Target, fructose-1,6-bisphosphatase from leotiomyceta: MRIPKKRAIYSVNEGNSHYWEDSTKEYFNSLKHPQDDGKPYSARYIGSMVADAYRTLLYGGIFAYPADKKSPKGKLRILYECAPMAMVFENAGGQAVNSKMQRMLEVVPESIHDRSGIYLGSHDEVEKVKLFHK

Starting minibinder: RRRLTPEEQYERAKRAIREGNPRLRELAARGGYTPEKYLEYVDRLAKTPEERADIIATLMNAYALAQ

Predicted complex (target, then binder):
């Protein structure tokens, strides 16, 4: 199975946006309010990580659960959610990075309870995330 | 057919991961950790068969749907 290289669909709980760092706010703002004559991304968010990630895998786009000021390490657990989904996305030709733009499959857990922020998606969509979080 | 124990679920999942997806084996060539390394973390850090089975459930579901 191959994920599309890009797709203008984003998936994130906007309810957490107050707590995002500025670069994260700027990234999502660029998707909703493109500067040039580009079209805004479609929003899709079910609120089940499994459902939102699988839709993203099938159609392409970006799914995010970033670390933020309320949850500085992130909310999803590395071994339960982040690494399994990272393996699936990379196998399909996509990418997975944490909130520090490190490849998710290079983050070493120290406990089954360790948490991380994550961005999952089409190759080109994750590259765009990296540009905003240099 | 009876339900598998958590340990049987985990052992079956490990076998499926090792045998069932050559593209996951290719990930090792790029750096970062492979499915085998992921399983090493799970084996070392999880303390009970129930924890191990719960941890890998997302990966097994994703494999089934991505096939």
């Amino acid at each position: 199975m191959r994920i599309p290289k890009k797709r203008a669909i984003y998936s994130v709980n906007e309810g957490n946006s107050h707590y995002w760092e500025d670069s994260t706010k700027e990234y999502f703002n660029s998707l909703k309010h493109p500067q040039d004559d580009g079209k805004p991304y479609s929003a899709r968010y079910i609120g089940s990580m499994v459902a939102d990630a699988y839709r993203t895998l099938l159609y392409g786009g970006i799914f995010a659960y970033p670390a933020d000021k309320k949850s500085p390490k992130g909310k999803l657990r590395i071994l339960y959610e982040c690494a399994p989904m990272a393996m699936v996305f990379e196998n399909a030709g996509g990418q997975a990075v944490n909130s520090k733009m490190q490849r998710m499959l290079e983050v070493v857990p120290e406990s089954i309870h360790d948490r991380s922020g994550i961005y999952l998606g089409s190759h080109d969509e994750v590259e765009k995330v990296k540009l905003f979080h240099k | 057919r009876r339900r598998l124990t958590p340990e049987e679920q985990y052992e079956r999942a490990k076998r499926a991961i090792r045998e069932g997806n050559p593209r996951l084996r290719e990930l090792a060539a790029r750096g970062g950790y492979t499915p085998e390394k992921y399983l090493e973390y799970v084996d070392r850090l999880a303390k009970t068969p129930e924890e191990r089975a719960d941890i890998i459930a997302t990966l097994m579901n994703a494999y089934a749907l991505a096939q």

All structures here were predicted, and every binding outcome was inferred from them rather than measured.

In our computational screen, V42->I was predicted to strengthen binding. Position 42, in the binder's third helix, made no lasting contact with the target as either valine or isoleucine. Its neighbour Y41, however, began to pack against target L79. The extra methylene may have adjusted the binder's own packing and so acted indirectly. This variant became the running best.

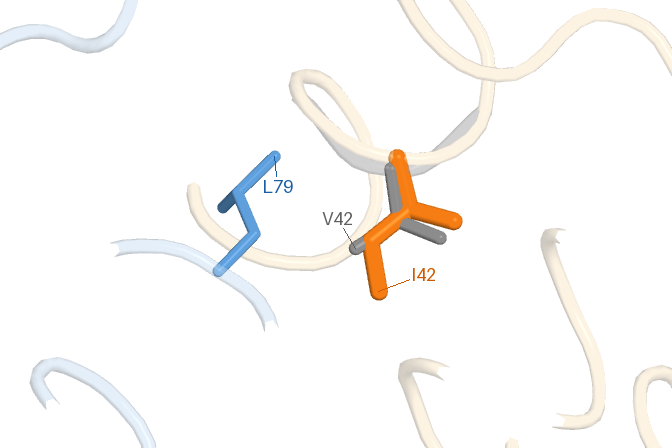
V42->I near target L79, with the old side chain in gray, the new one in orange and target residues in blue. Each close-up shows one of several predicted models, with close polar atoms joined by dashes; a bond that most other predictions lack is treated as absent in the text.

Once A66->V was made, the binder was expected to grip the target about as tightly as the running best did. Near the end of the fourth helix, alanine had only grazed target M1, Y54 and L57, whereas valine rested against M1 and L57. That closer hydrophobic contact brought no evident benefit, and the swap was not kept.

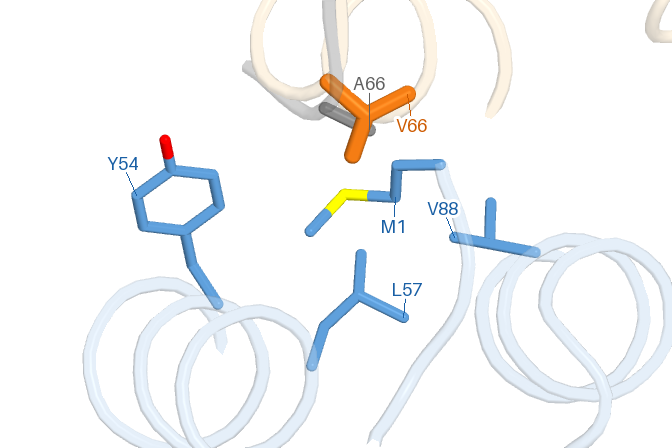
A66->V with target M1, Y54, L57 and V88.

Introducing A62->W/A66->I into the binder sharply lowered its predicted affinity. Both fourth-helix alanines had touched the target lightly, A62 at M85 and V88, and A66 at M1, Y54 and L57. The variant could not be placed reliably on the target. Tryptophan may have been too large for the space at 62, but the two swaps could not be judged separately. Both were dropped.

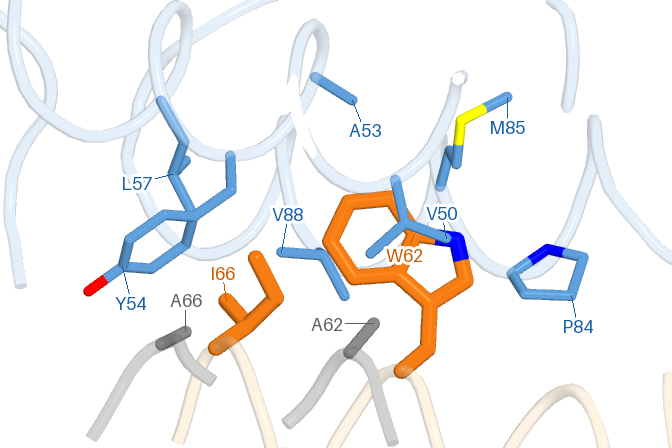
A62->W/A66->I with target Y54, L57, P84, M85 and V88.

Given E51->I/D54->Y, the model expected greatly diminished binding. Early in the binder's fourth helix, E51 had lain against target I112 and D54 had brushed target Y80. Isoleucine and tyrosine might seem natural partners for those residues, yet no trustworthy complex emerged. The pair removed two negative charges and added hydrophobic bulk, either of which could have mattered. The running best stayed as it was.

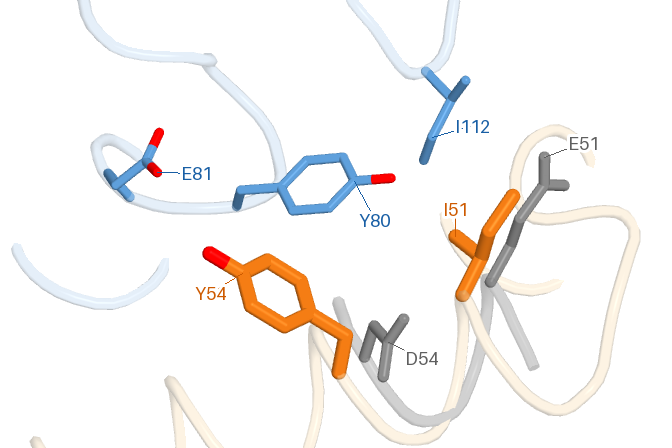
E51->I/D54->Y with target Y80, E81 and I112.

The screen predicted that T34->G/I55->L would strengthen binding. In the fourth helix, leucine kept isoleucine's contacts with target L79, Y80 and I112. In the loop before the third helix, T34 had made no stable contact, while glycine just reached target M87, and the flanking Y33 and P35 now packed on that methionine. Binder T58 lost its hydrogen bond to the Y80 backbone, and L59 lost contact with M87.

Glycine may have let the loop settle closer, and leucine generally suits a helix better than isoleucine, but neither swap was tested alone. Both were carried forward in the new running best.

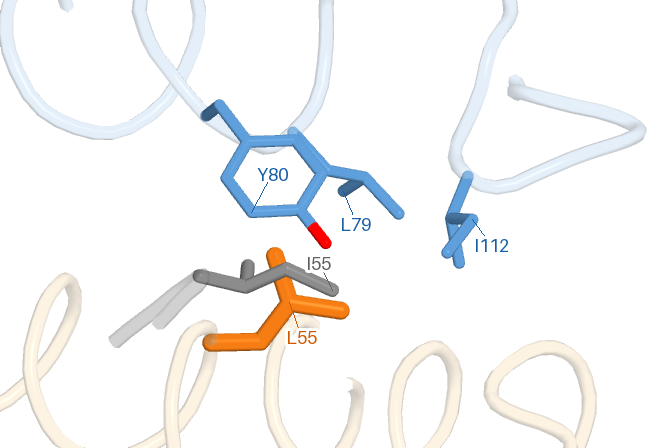
I55->L with target L79, Y80 and I112.

With P35->N/E51->R in place, the binder was expected to hold the target more loosely than the running best did. Proline, at the start of the third helix, had packed on target M87, and the polar asparagine lost that contact. Arginine still lay against target I112 but reversed the charge at 51. Binder R30 also lost its backbone hydrogen bond with target R103. Either swap could have been responsible, and neither was kept.

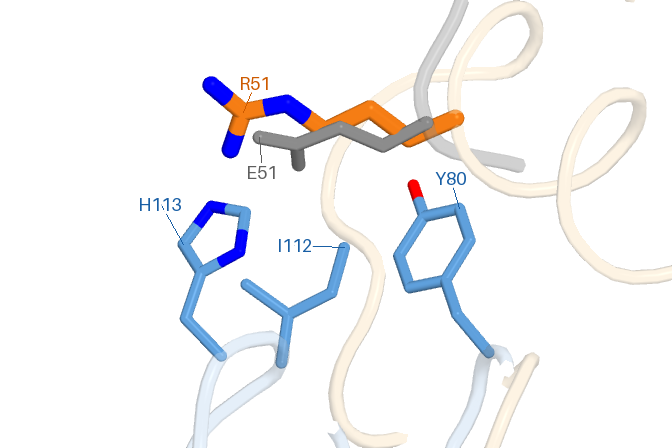
E51->R with target Y80, I112 and H113.

Introducing D54->N/A62->G cut the predicted affinity substantially. Asparagine skimmed target Y80 just as aspartate had. Binder A62 had been packing on target P84, whereas glycine only grazed V88, and the R30 bond to target R103 was lost. Removing the methyl group plausibly left a gap and loosened the fourth helix, although the lost charge at 54 could also have contributed. The variant was discarded.

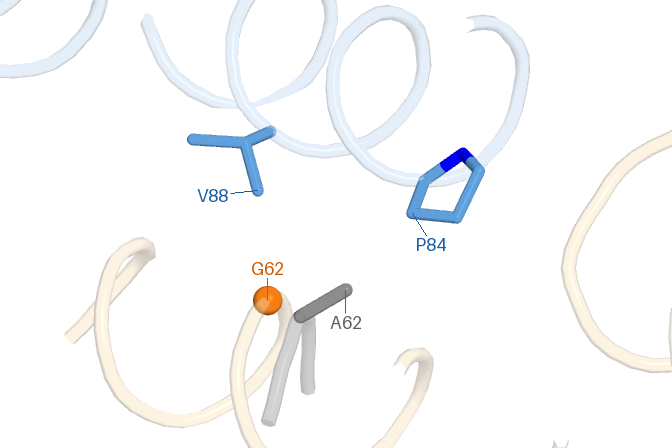
A62->G with target P84 and V88.

Given R44->K/D54->E, the model expected essentially unaltered binding. In the third helix, R44 had only brushed target P109, and lysine made no persistent contact. At binder position 54, the longer glutamate reached target Y80, packing on it and forming a hydrogen bond. Both swaps conserved charge, and the new bond yielded no net gain, so the running best was retained.

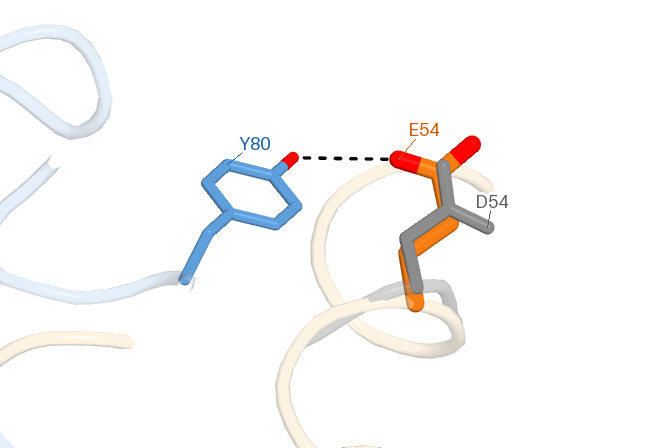
D54->E with target Y80.

In the computational screen, G32->E/E51->W was predicted to weaken binding severely. G32, in the loop after the second helix, had lightly touched target R103, L105 and E106, and binder E51 had packed on target I112. The variant had no dependable placement. Glutamate might have strained the loop or repelled E106, and tryptophan might have fitted poorly at 51, but these possibilities were not separated. Neither swap was adopted.

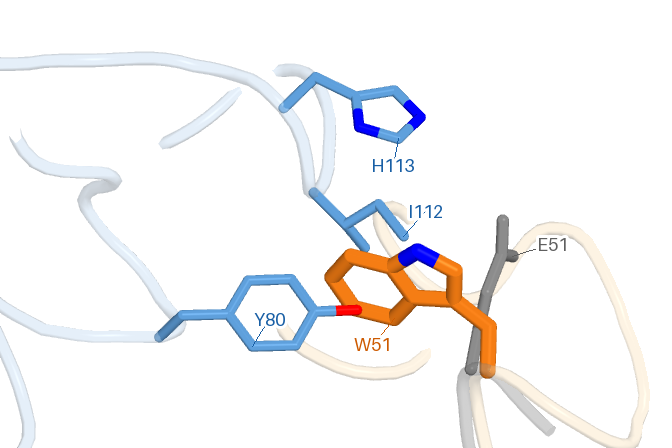
E51->W with target Y80, I112 and H113, the variant laid onto the earlier design's pose.

Once N21->D/Y33->G was made, the modelled grip was about as tight as that of the running best. Loop residue N21 had grazed target N91, and aspartate made no stable contact. Binder Y33 had packed on target A83, M87 and L105 and hydrogen-bonded to the backbones of L105 and V107, while glycine merely brushed M87 and L105. Binder L59 regained M87, and R30 lost its bond to target R103. The contacts did not explain why giving up so much cost so little. The variant was not carried forward.

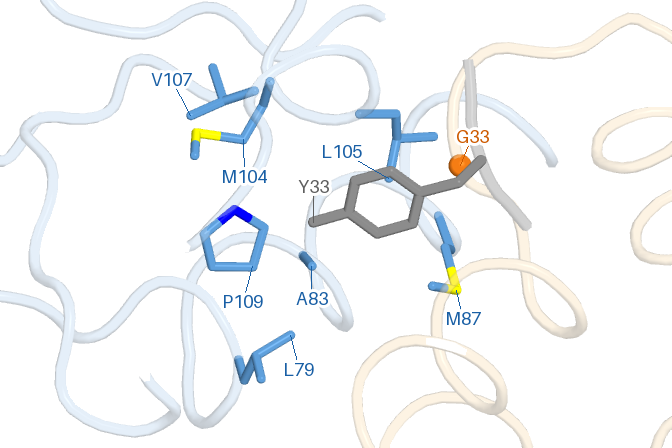
Y33->G with target A83, M87, L105 and V107.

Introducing L24->K/G31->A into the binder lowered its computed affinity. In the second helix, L24 had packed on target N91, and lysine did not stay in contact. Loop residue G31 had skimmed target R103 and E106, and alanine formed a backbone hydrogen bond with R103, though binder R30 lost its own. Binder L27 and P35 both came away from target M87, while L59 gained contact with it. A charge in place of leucine may have disturbed this hydrophobic cluster, or alanine may have reshaped the loop. Both swaps were dropped.

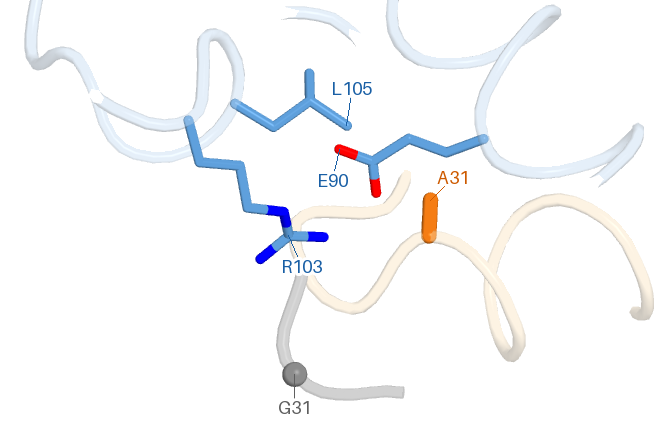
G31->A with target E90, R103 and L105, the old binder laid onto the new pose.

Given E51->Y alone, the model expected much diminished binding. Glutamate had packed on target I112, but with tyrosine no credible complex was found. Changing this position was therefore sufficient for a large predicted loss, which suggested that it had also contributed in the earlier pairs. The swap was rejected.

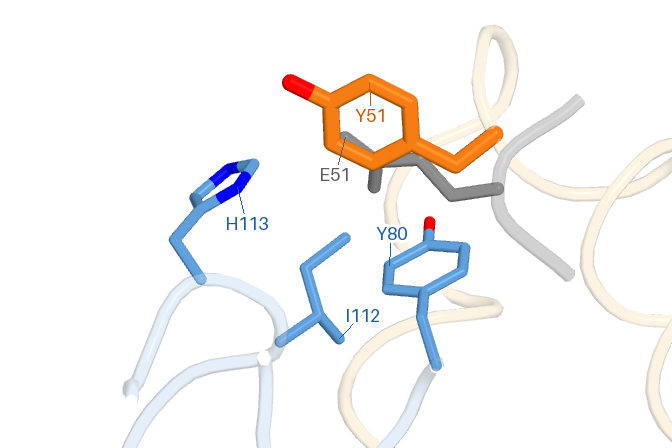
E51->Y with target Y80, I112 and H113, the variant laid onto the earlier design's pose.

The screen predicted that E51->P would weaken binding greatly. Glutamate's contact with target I112 again gave way to an uncertain placement, and the running best stood. Bulk alone could not account for a set of replacements that now included proline along with isoleucine, arginine, tryptophan and tyrosine. All of them removed the carboxylate, which may have stabilized the start of the fourth helix, where negative charge is generally favorable. The I112 contact by itself did not explain the preference.

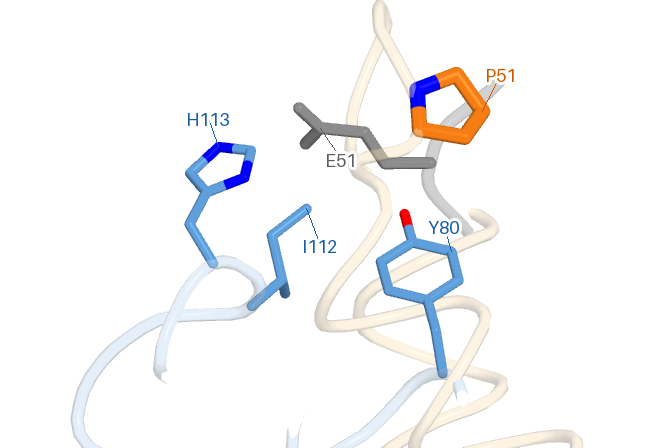
E51->P with target Y80, I112 and H113, the variant laid onto the earlier design's pose.

Once L65->M was made, the binder was expected to grip the target more tightly than the running best did. Late in the fourth helix, leucine had packed only on target Y54. Methionine kept that contact and extended to target L57, M85 and V88, and binder R23 gained a hydrogen bond to the backbone of target N91. The flexible, unbranched side chain probably fitted this hydrophobic patch more fully. This variant became the running best.

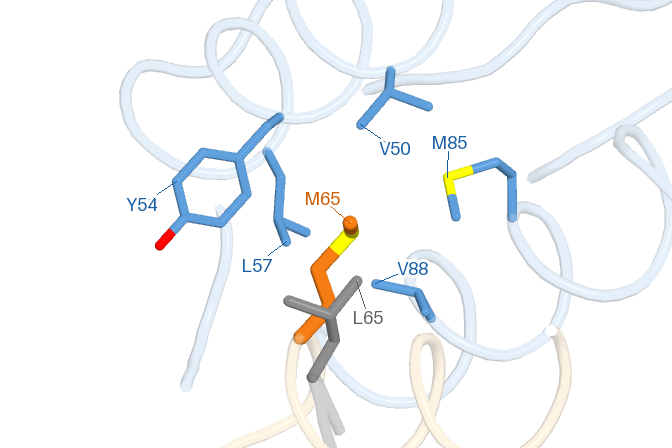
L65->M with target V50, Y54, L57, M85 and V88.

Introducing K37->R/Y41->F raised the predicted affinity. Both positions lay in the third helix. Lysine had made no lasting contact, while arginine just touched target V108. Phenylalanine kept tyrosine's packing on target L79, V108 and P109, and binder Y33 added packing on target E106 and V107. A ring without a hydroxyl may have better suited these nonpolar partners, but the credit could not be divided. Both swaps entered the running best.

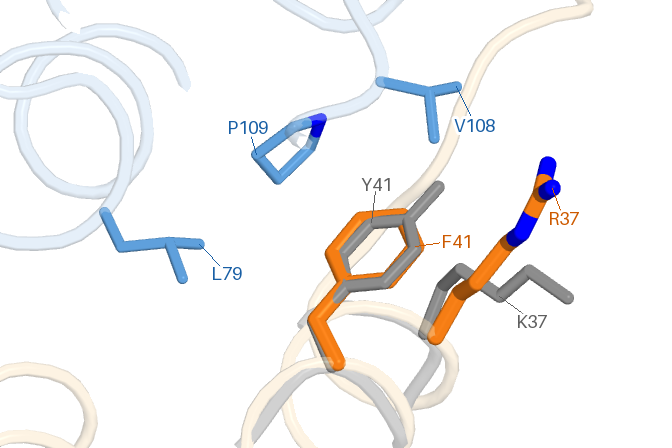
K37->R/Y41->F with target L79, V108 and P109.

Given L24->Y, the model expected markedly diminished binding. Tyrosine packed on target M87 and N91, as leucine had, but binder Y33 lost its packing on target E106 and V107. The larger ring may have shifted the second helix and the following loop, though the contacts hardly accounted for so large a drop. Together with the earlier lysine variant, this suggested a preference for a medium-sized aliphatic side chain. The swap was not kept.

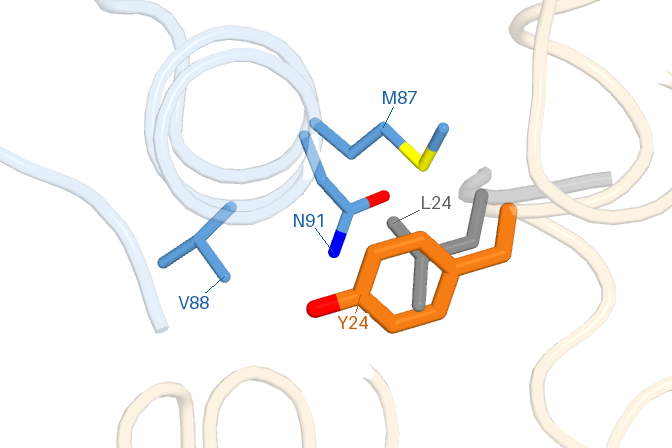
L24->Y with target M87, V88 and N91.

The best design overall carried T34->G/K37->R/Y41->F/V42->I/I55->L/L65->M. It had a confidently modelled interface and was predicted to bind far better than the starting minibinder.

Final sequence: RRRLTPEEQYERAKRAIREGNPRLRELAARGGYGPERYLEFIDRLAKTPEERADLIATLMNAYAMAQ

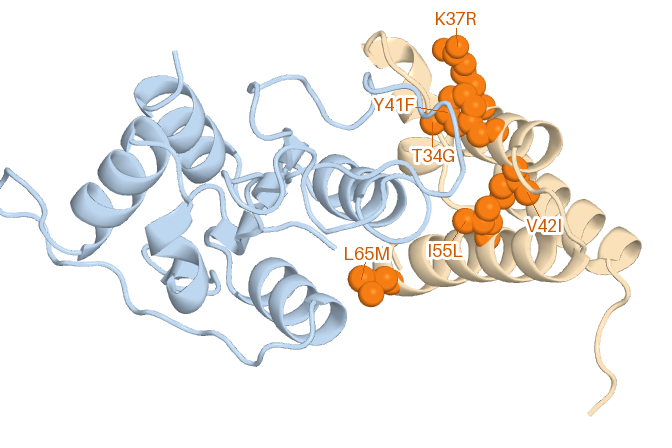
The whole final complex, with the target in pale blue, the binder in pale orange and side chains that differ from the start as orange spheres.

For this target, the predictions favored closely fitted hydrophobic coverage. Binder Y38, F41, L45 and L55 covered target L79 and the loop from V108 to I112, with Y38 also hydrogen-bonding to the L79 backbone. Binder L24, L27, Y33, P35 and Y38 surrounded target M87. At the edge, R30 formed a salt bridge with target E90, and Y33 bonded to the backbones of L105 and V107, although a variant lacking that tyrosine fared about as well.

The clearest predicted preferences were flexible methionine at binder position 65 against target Y54, M85 and V88, glutamate at 51, leucine at 24 and isoleucine at 42, away from the interface. Small alanine appeared to suit 62, over target P84, on the evidence of paired swaps. G34 with L55, and R37 with F41, were favored as pairs. The predictions argued against replacing E51, putting tyrosine or, less certainly, lysine at 24, and probably against tryptophan or glycine at 62. Extra contacts at binder positions 54 and 66 brought no predicted gain.